The target was a bacterial DNA repair protein.

Target sequence: MTVEQRHNAAMEKFFAEHPHLLAEIQSVKPAVIEACGLTVSEYREQQRSVVFFEAARRQGLDVTELVIRLVATSPEQAQEWRLDHQRKLAEALGMDWDEYRTLNRIAD

Starting nanobody sequence: EVQLVESGGGLVQPGRSLTLSCAASGFLLSMKFAGWYRQAPGKQRELVAAITDDNIWYADSVKGRFTISRDNAKNSIYLQMNSLRPEDTALYYCAAFDVSKDRLYWGQGTQVTVSS

In silico complex, binder last:
Amino acid sequence: MTVEQRHNAAMEKFFAEHPHLLAEIQSVKPAVIEACGLTVSEYREQQRSVVFFEAARRQGLDVTELVIRLVATSPEQAQEWRLDHQRKLAEALGMDWDEYRTLNRIAD
Amino acid sequence: EVQLVESGGGLVQPGRSLTLSCAASGFLLSMKFAGWYRQAPGKQRELVAAITDDNIWYADSVKGRFTISRDNAKNSIYLQMNSLRPEDTALYYCAAFDVSKDRLYWGQGTQVTVSS
Repeated sequence: MTVEQRHNAAMEKFFAEHPHLLAEIQSVKPAVIEACGLTVSEYREQQRSVVFFEAARRQGLDVTELVIRLVATSPEQAQEWRLDHQRKLAEALGMDWDEYRTLNRIAD
Repeated sequence: EVQLVESGGGLVQPGRSLTLSCAASGFLLSMKFAGWYRQAPGKQRELVAAITDDNIWYADSVKGRFTISRDNAKNSIYLQMNSLRPEDTALYYCAAFDVSKDRLYWGQGTQVTVSS
């Protein structure tokens, strides 16, 4: 399961559990959306993501942690996904793994 | 698609201050990390300052002189550069990590030149 697949699955599960939030997104009229230069599909996908990320923030969670909580099927898979995410971030930043772990520990 | 646009670069005298801005369009709420990098001629690109939800990091060469900040309401990141030195001359890039794709996005850069 790719990172993007996990994220999409988490959003699907989240909105299945909060249908009124999805309904609010879908209530925006197409004419309003088109004035922004977006298709209806693009706008709704962006707004689903905005609402999902805000839900994580309101819970005091990193969005990656919310995704893992919704989609991981075992504590072992959850930990595997946490470490994979952190390693990819450290590599993207160009940080030594020990330096990155020190920063992440402080963020706890 | 995330787009990052830097601004605020220019020519300044040593000892002066400059503020860089990085405005994001698109979906910045997925950003775990945001940061400023710089590349001087003939040198490797280096991380100068980074900000996460909980922490800030600075390279030793700029610590105490540069301050990174974030305004989530404006989807913007700033770099306040004080006590500028000629060795701070570089092309400065904004970067942000999209956790939904585990991928780093870059701006096009803004030039900072510190010279008499």

All structures and binding outcomes described here were computed predictions rather than measurements.

## Candidate 1: S30V

Binder S30 (numbered sequentially along the chain) sat in CDR1, against target F53. S30V was predicted to leave binding about as it was. The valine found no consistent partner on the target, which suggested that the serine's contact had contributed little. The starting design remained the template, the best design so far and the basis for the next mutation.

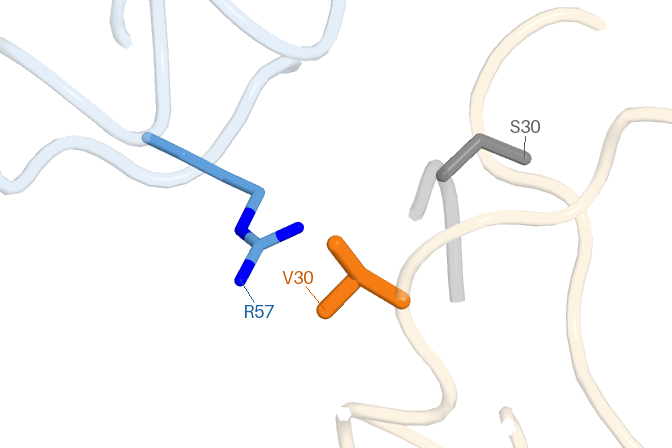
S30V near target R57, with the old binder laid onto the new pose, the old side chain in gray, the new one in orange and the target residue in blue. Here and below, any dashes link polar atoms that lie close in one sampled model; the discussion ignores those that don't recur across predictions.

## Candidate 2: D102A

In CDR3, binder D102 touched target V3, formed a salt bridge with K88 and hydrogen-bonded to H85, while lying close to the target's negatively charged D84. D102A seemed to enhance predicted affinity, and this candidate became the template. Alanine kept the packing against V3 and K88 but gave up the polar interactions. Relief from charge repulsion, and from the cost of partly burying a carboxylate, probably outweighed their loss.

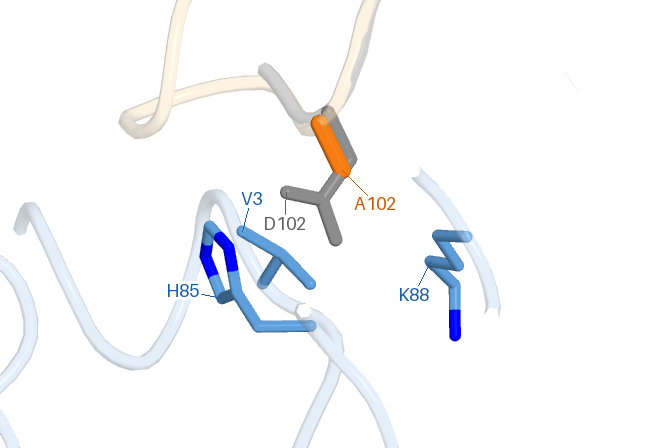
D102A with target V3, H85 and K88.

## Candidate 3: A102V

The binder's new A102, resting on target V3 and K88, was changed to valine. The computed change in binding was a large decrease, so alanine stayed. Valine reached the same residues, but binder F97 lost its contact with K88. A branched side chain may have been too bulky here, disturbing the packing next to it.

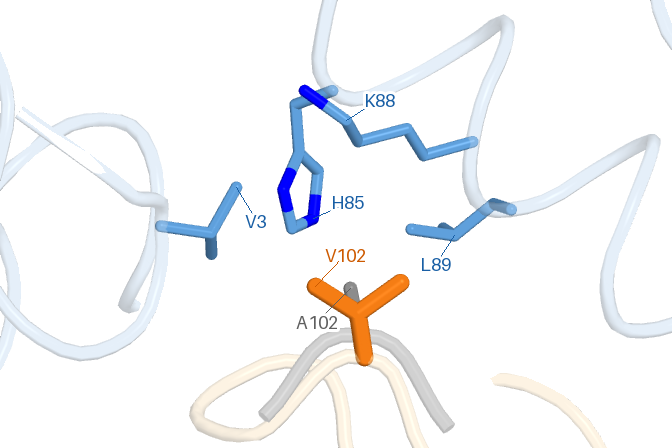
A102V with target V3, H85, K88 and L89.

## Candidate 4: K101Y

Binder K101, in CDR3, lay against E4 on a target helix. K101Y was predicted to weaken binding greatly and was dropped. The candidate could not be placed reliably on the target, so no contacts explained the result. A flexible, positive side chain plausibly suited the neighboring glutamate better than a rigid aromatic ring did.

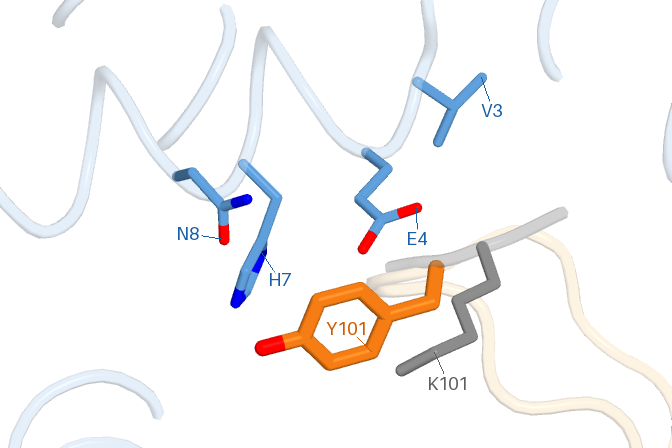
K101Y with target V3, E4, H7 and N8.

## Candidate 5: S100H

The adjacent binder residue, S100, touched target H7 on the same helix. S100H appeared to diminish modelled affinity sharply, and the template was unchanged. Again, no trustworthy arrangement of the complex emerged. One possibility was that the space beside H7 could not hold a second imidazole ring.

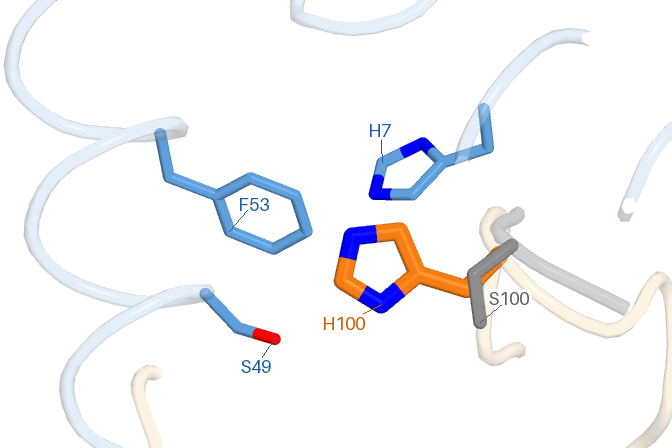
S100H with target H7, S49 and F53.

## Candidate 6: V99A

Binder V99, in CDR3, packed against target V63 and H85. For V99A, the predicted effect on binding was a decrease, and valine was retained. Alanine only grazed target V3, T64 and H85. Binder K32 gained a salt bridge with target D62, but binder F97 and A102 both lost contact with target K88. The valine probably filled a space that helped seat the rest of CDR3.

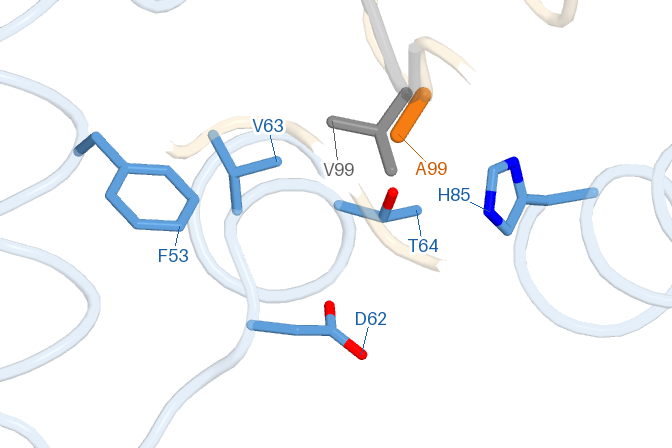
V99A with target F53, D62, V63, T64 and H85.

## Candidate 7: S100A

Binder S100, still against target H7, was this time replaced by alanine. The mutation was predicted to strengthen binding and was carried into the template. Alanine also packed against H7, so the contacts offered no clear explanation. Together with S100H, the result suggested a tight site that suited a small side chain and had little use for a hydroxyl.

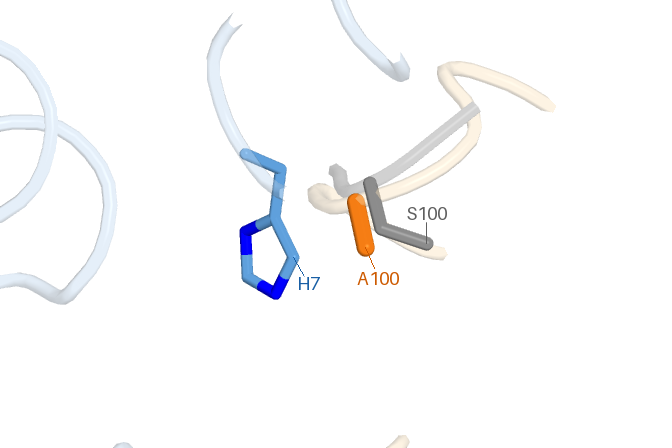
S100A with target H7.

## Candidate 8: F33H

In CDR1, binder F33 contacted H85 and L89 on a target helix. F33H seemed to raise computed affinity, and it joined D102A and S100A in the template. Histidine kept only the L89 contact. Nearby, binder L28 left target S49 and F53, while binder L29 picked up S49 and V50 and binder F27 reached target Q46. The smaller, more polar ring may have helped by letting CDR1 settle differently.

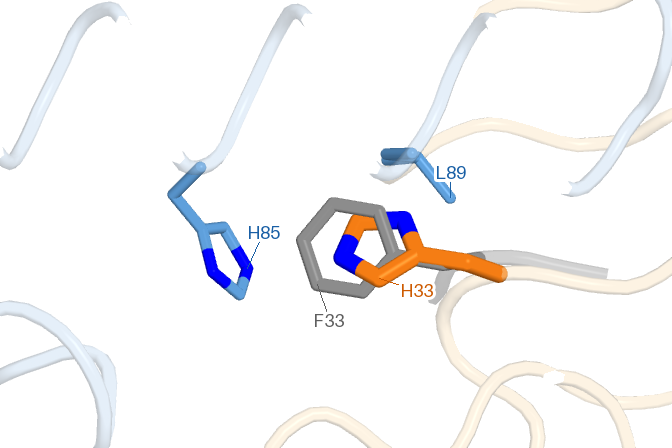
F33H with target H85 and L89.

## Candidate 9: T52L

Binder T52, in CDR2, leaned on target Y100 and hydrogen-bonded to N104. T52L weakened predicted binding and was not kept. Leucine touched target L89, L93, M95 and Y100 but could not make the hydrogen bond. Binder L104 gained target L93, while binder L29 lost target S49, V50 and F53, and binder D53 came near the like charge of target D62. The added hydrophobic contact apparently failed to cover these costs.

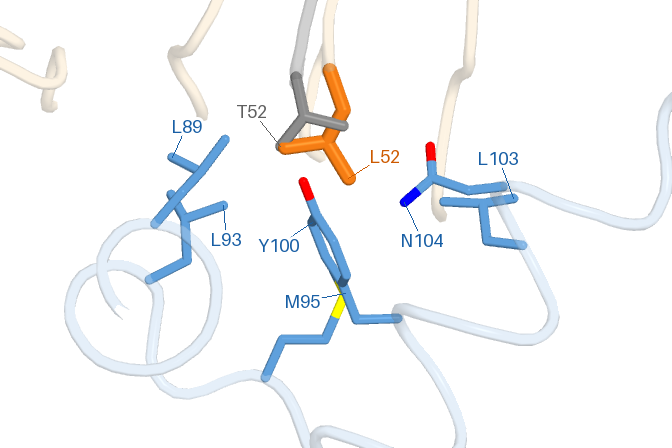
T52L with target L89, L93, M95, Y100, L103 and N104.

## Candidate 10: W57L

Binder W57, also in CDR2, rested on M95 in a target loop. W57L appeared to reduce predicted affinity substantially, so tryptophan stayed. Leucine still touched M95 and added target E99, and binder V99 reached target F53, but binder L29 again lost its contacts. The broad indole ring probably covered the methionine in a way that leucine could not.

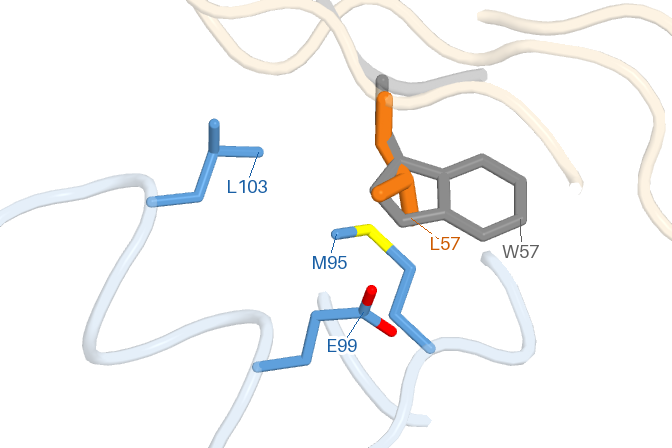
W57L with target M95, E99 and L103.

## Candidate 11: T52N

Binder T52, the partner of target Y100 and N104, was next changed to asparagine. The modelled result was a large decrease in binding, and the template stood. Asparagine hydrogen-bonded to both residues and still packed against Y100, so its own contacts did not account for the drop. As with leucine, however, binder D53 approached target D62. Threonine's compact, branched shape may have held CDR2 in a position that avoided this repulsion.

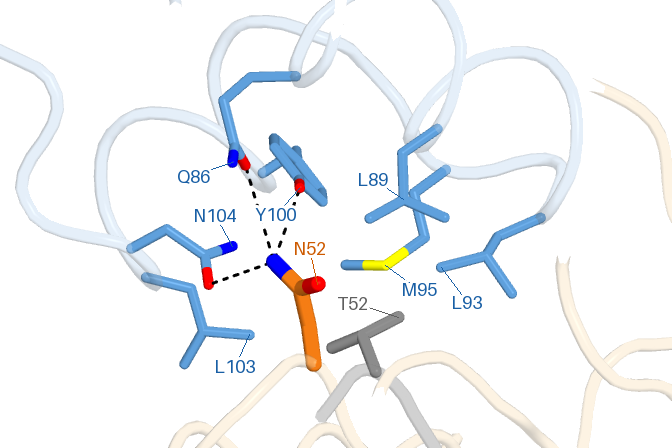
T52N with surrounding target residues, including L89, Y100 and N104.

## Candidate 12: V99Y

Binder V99, against target V63 and H85, was enlarged to tyrosine. V99Y was expected to weaken binding severely and was set aside. Tyrosine kept both contacts and added packing and a hydrogen bond with target D62. Binder L28 and L104 gained target S49 and L93, respectively, but binder F27 lost target Q46, and binder L29 lost S49 and V50. Making room for the ring probably displaced CDR1.

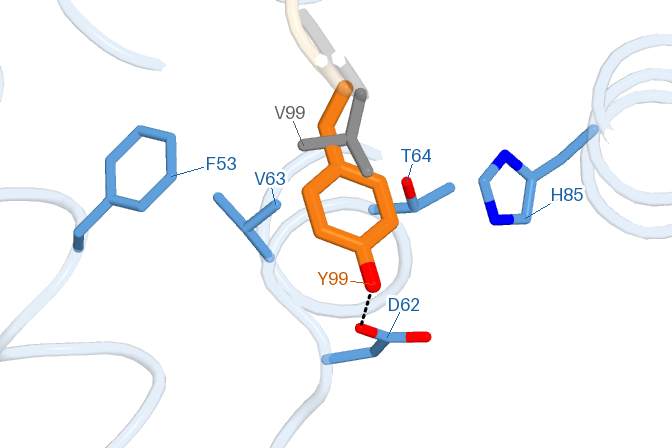
V99Y with target F53, D62, V63, T64 and H85.

## Candidate 13: I56V

Binder I56, in CDR2, only brushed target L103. I56V seemed to lower computed affinity, and isoleucine was retained. Valine made the same marginal contact, leaving no local explanation. Farther away, binder L29 lost its contacts while binder V99 and L104 gained target F53 and L93, respectively, hinting at an indirect effect on how the nanobody sat.

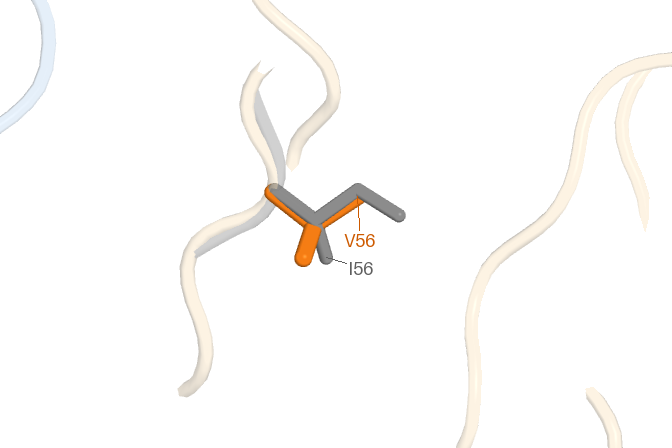
I56V, with no target residue close enough to be drawn.

## Candidate 14: F97W

In CDR3, binder F97 lay along a target helix at K88, L89 and A92. The predicted change in binding for F97W was a decrease, so it was not adopted. Tryptophan kept those partners and added packing and a hydrogen bond with target H85. Binder L28 and V99 gained target F53 and binder L104 gained target L93, but binder L29 came away from the target. The larger ring may have fitted locally at the expense of the wider interface.

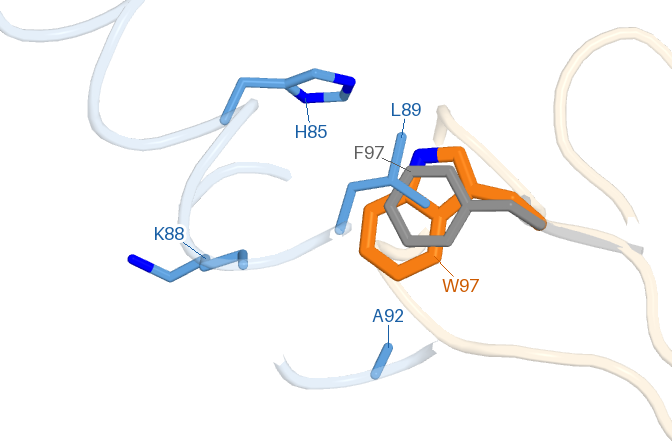
F97W with target H85, K88, L89 and A92.

## Candidate 15: F97L

The same binder F97, on target K88, L89 and A92, was changed to leucine. F97L was predicted to weaken binding greatly, and phenylalanine stayed. Leucine held L89 and reached target L93 but lost K88 and A92. Binder V99 added a backbone hydrogen bond to target H85 and contact with L89, and binder L28 met target S49, while binder L29 again detached. Both mutations at position 97 suggested that this helix face best suited a flat ring of phenylalanine's size.

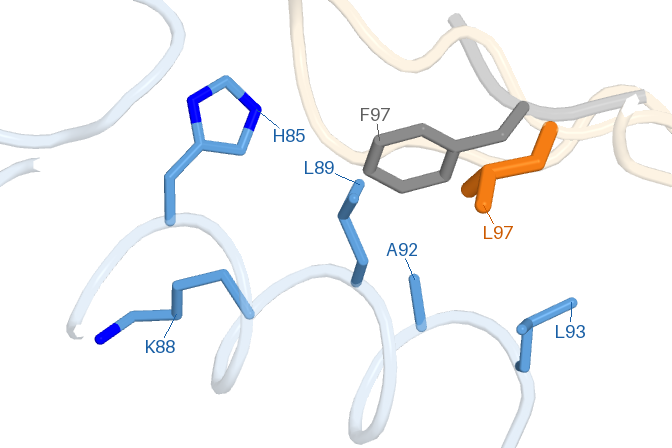
F97L with target H85, K88, L89, A92 and L93.

## Candidate 16: K32F

Binder K32, in CDR1, formed a salt bridge with D62 in a target loop. K32F appeared to diminish modelled affinity sharply and was discarded. The position of this candidate on the target was too uncertain for contacts to be assigned. Exchanging a complementary charge for a hydrophobic ring beside an aspartate was a likely cause.

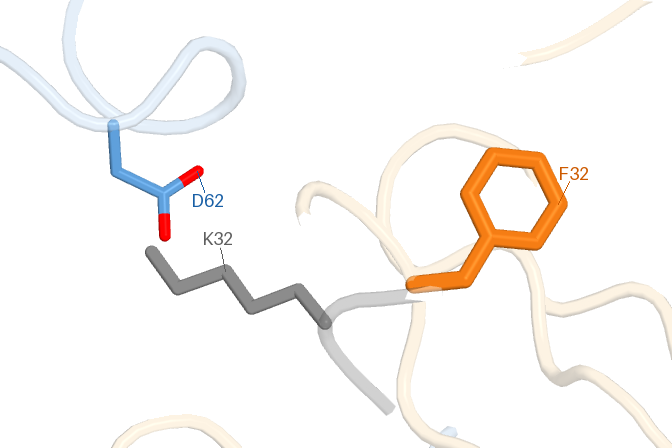
K32F with target D62, the variant laid onto the earlier design's pose.

## The resulting design

The best design overall was candidate 8, which carried F33H, S100A and D102A. It was predicted to bind far better than the starting nanobody, and its interface was modelled with confidence.

Final sequence: EVQLVESGGGLVQPGRSLTLSCAASGFLLSMKHAGWYRQAPGKQRELVAAITDDNIWYADSVKGRFTISRDNAKNSIYLQMNSLRPEDTALYYCAAFDVAKARLYWGQGTQVTVSS

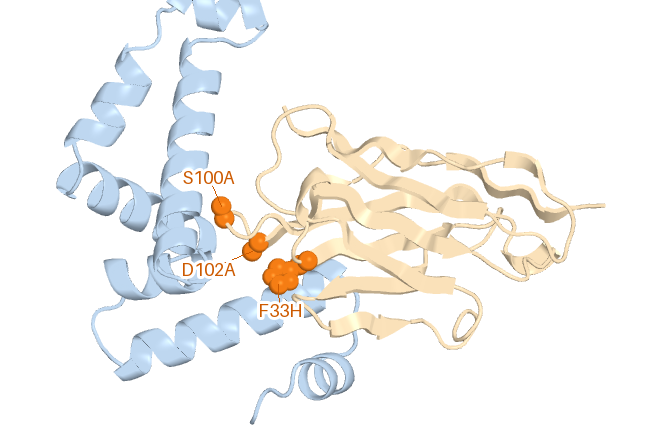
The whole final complex, with the target in pale blue, the binder in pale orange and the side chains that differ from the start as orange spheres.

## What the predictions favored

In CDR3, the predictions favored closely sized nonpolar side chains: phenylalanine at 97 against target K88, L89 and A92, and valine at 99 against target V63 and H85. Both larger and smaller replacements fared worse. Alanine was preferred at binder 100, beside target H7, and at 102, beside target V3 and K88. In the final model, binder A100 also made a backbone hydrogen bond with target E4, where binder K101 was preferred to tyrosine.

In CDR1, they favored a positive charge at 32 to pair with target D62, and histidine over phenylalanine at 33, next to target L89. Binder F27 and L29 together covered target Q46, S49, V50 and F53. Many poorer candidates lost L29 contacts, although no mutation tested that residue directly. In CDR2, threonine at 52 suited target Y100 and N104, tryptophan at 57 suited target M95, and isoleucine did better than valine at 56. Untested contacts completed the interface: binder Y37 with the backbone of target L93, binder N55 with target L103 and N104, and binder L104 with target A92.

The predictions argued against added bulk at binder positions 99 to 102 and against bringing acidic side chains near target D84 or D62. Extra hydrogen bonds were a poor guide: T52N, V99Y and F97W each added one, yet each lowered predicted affinity.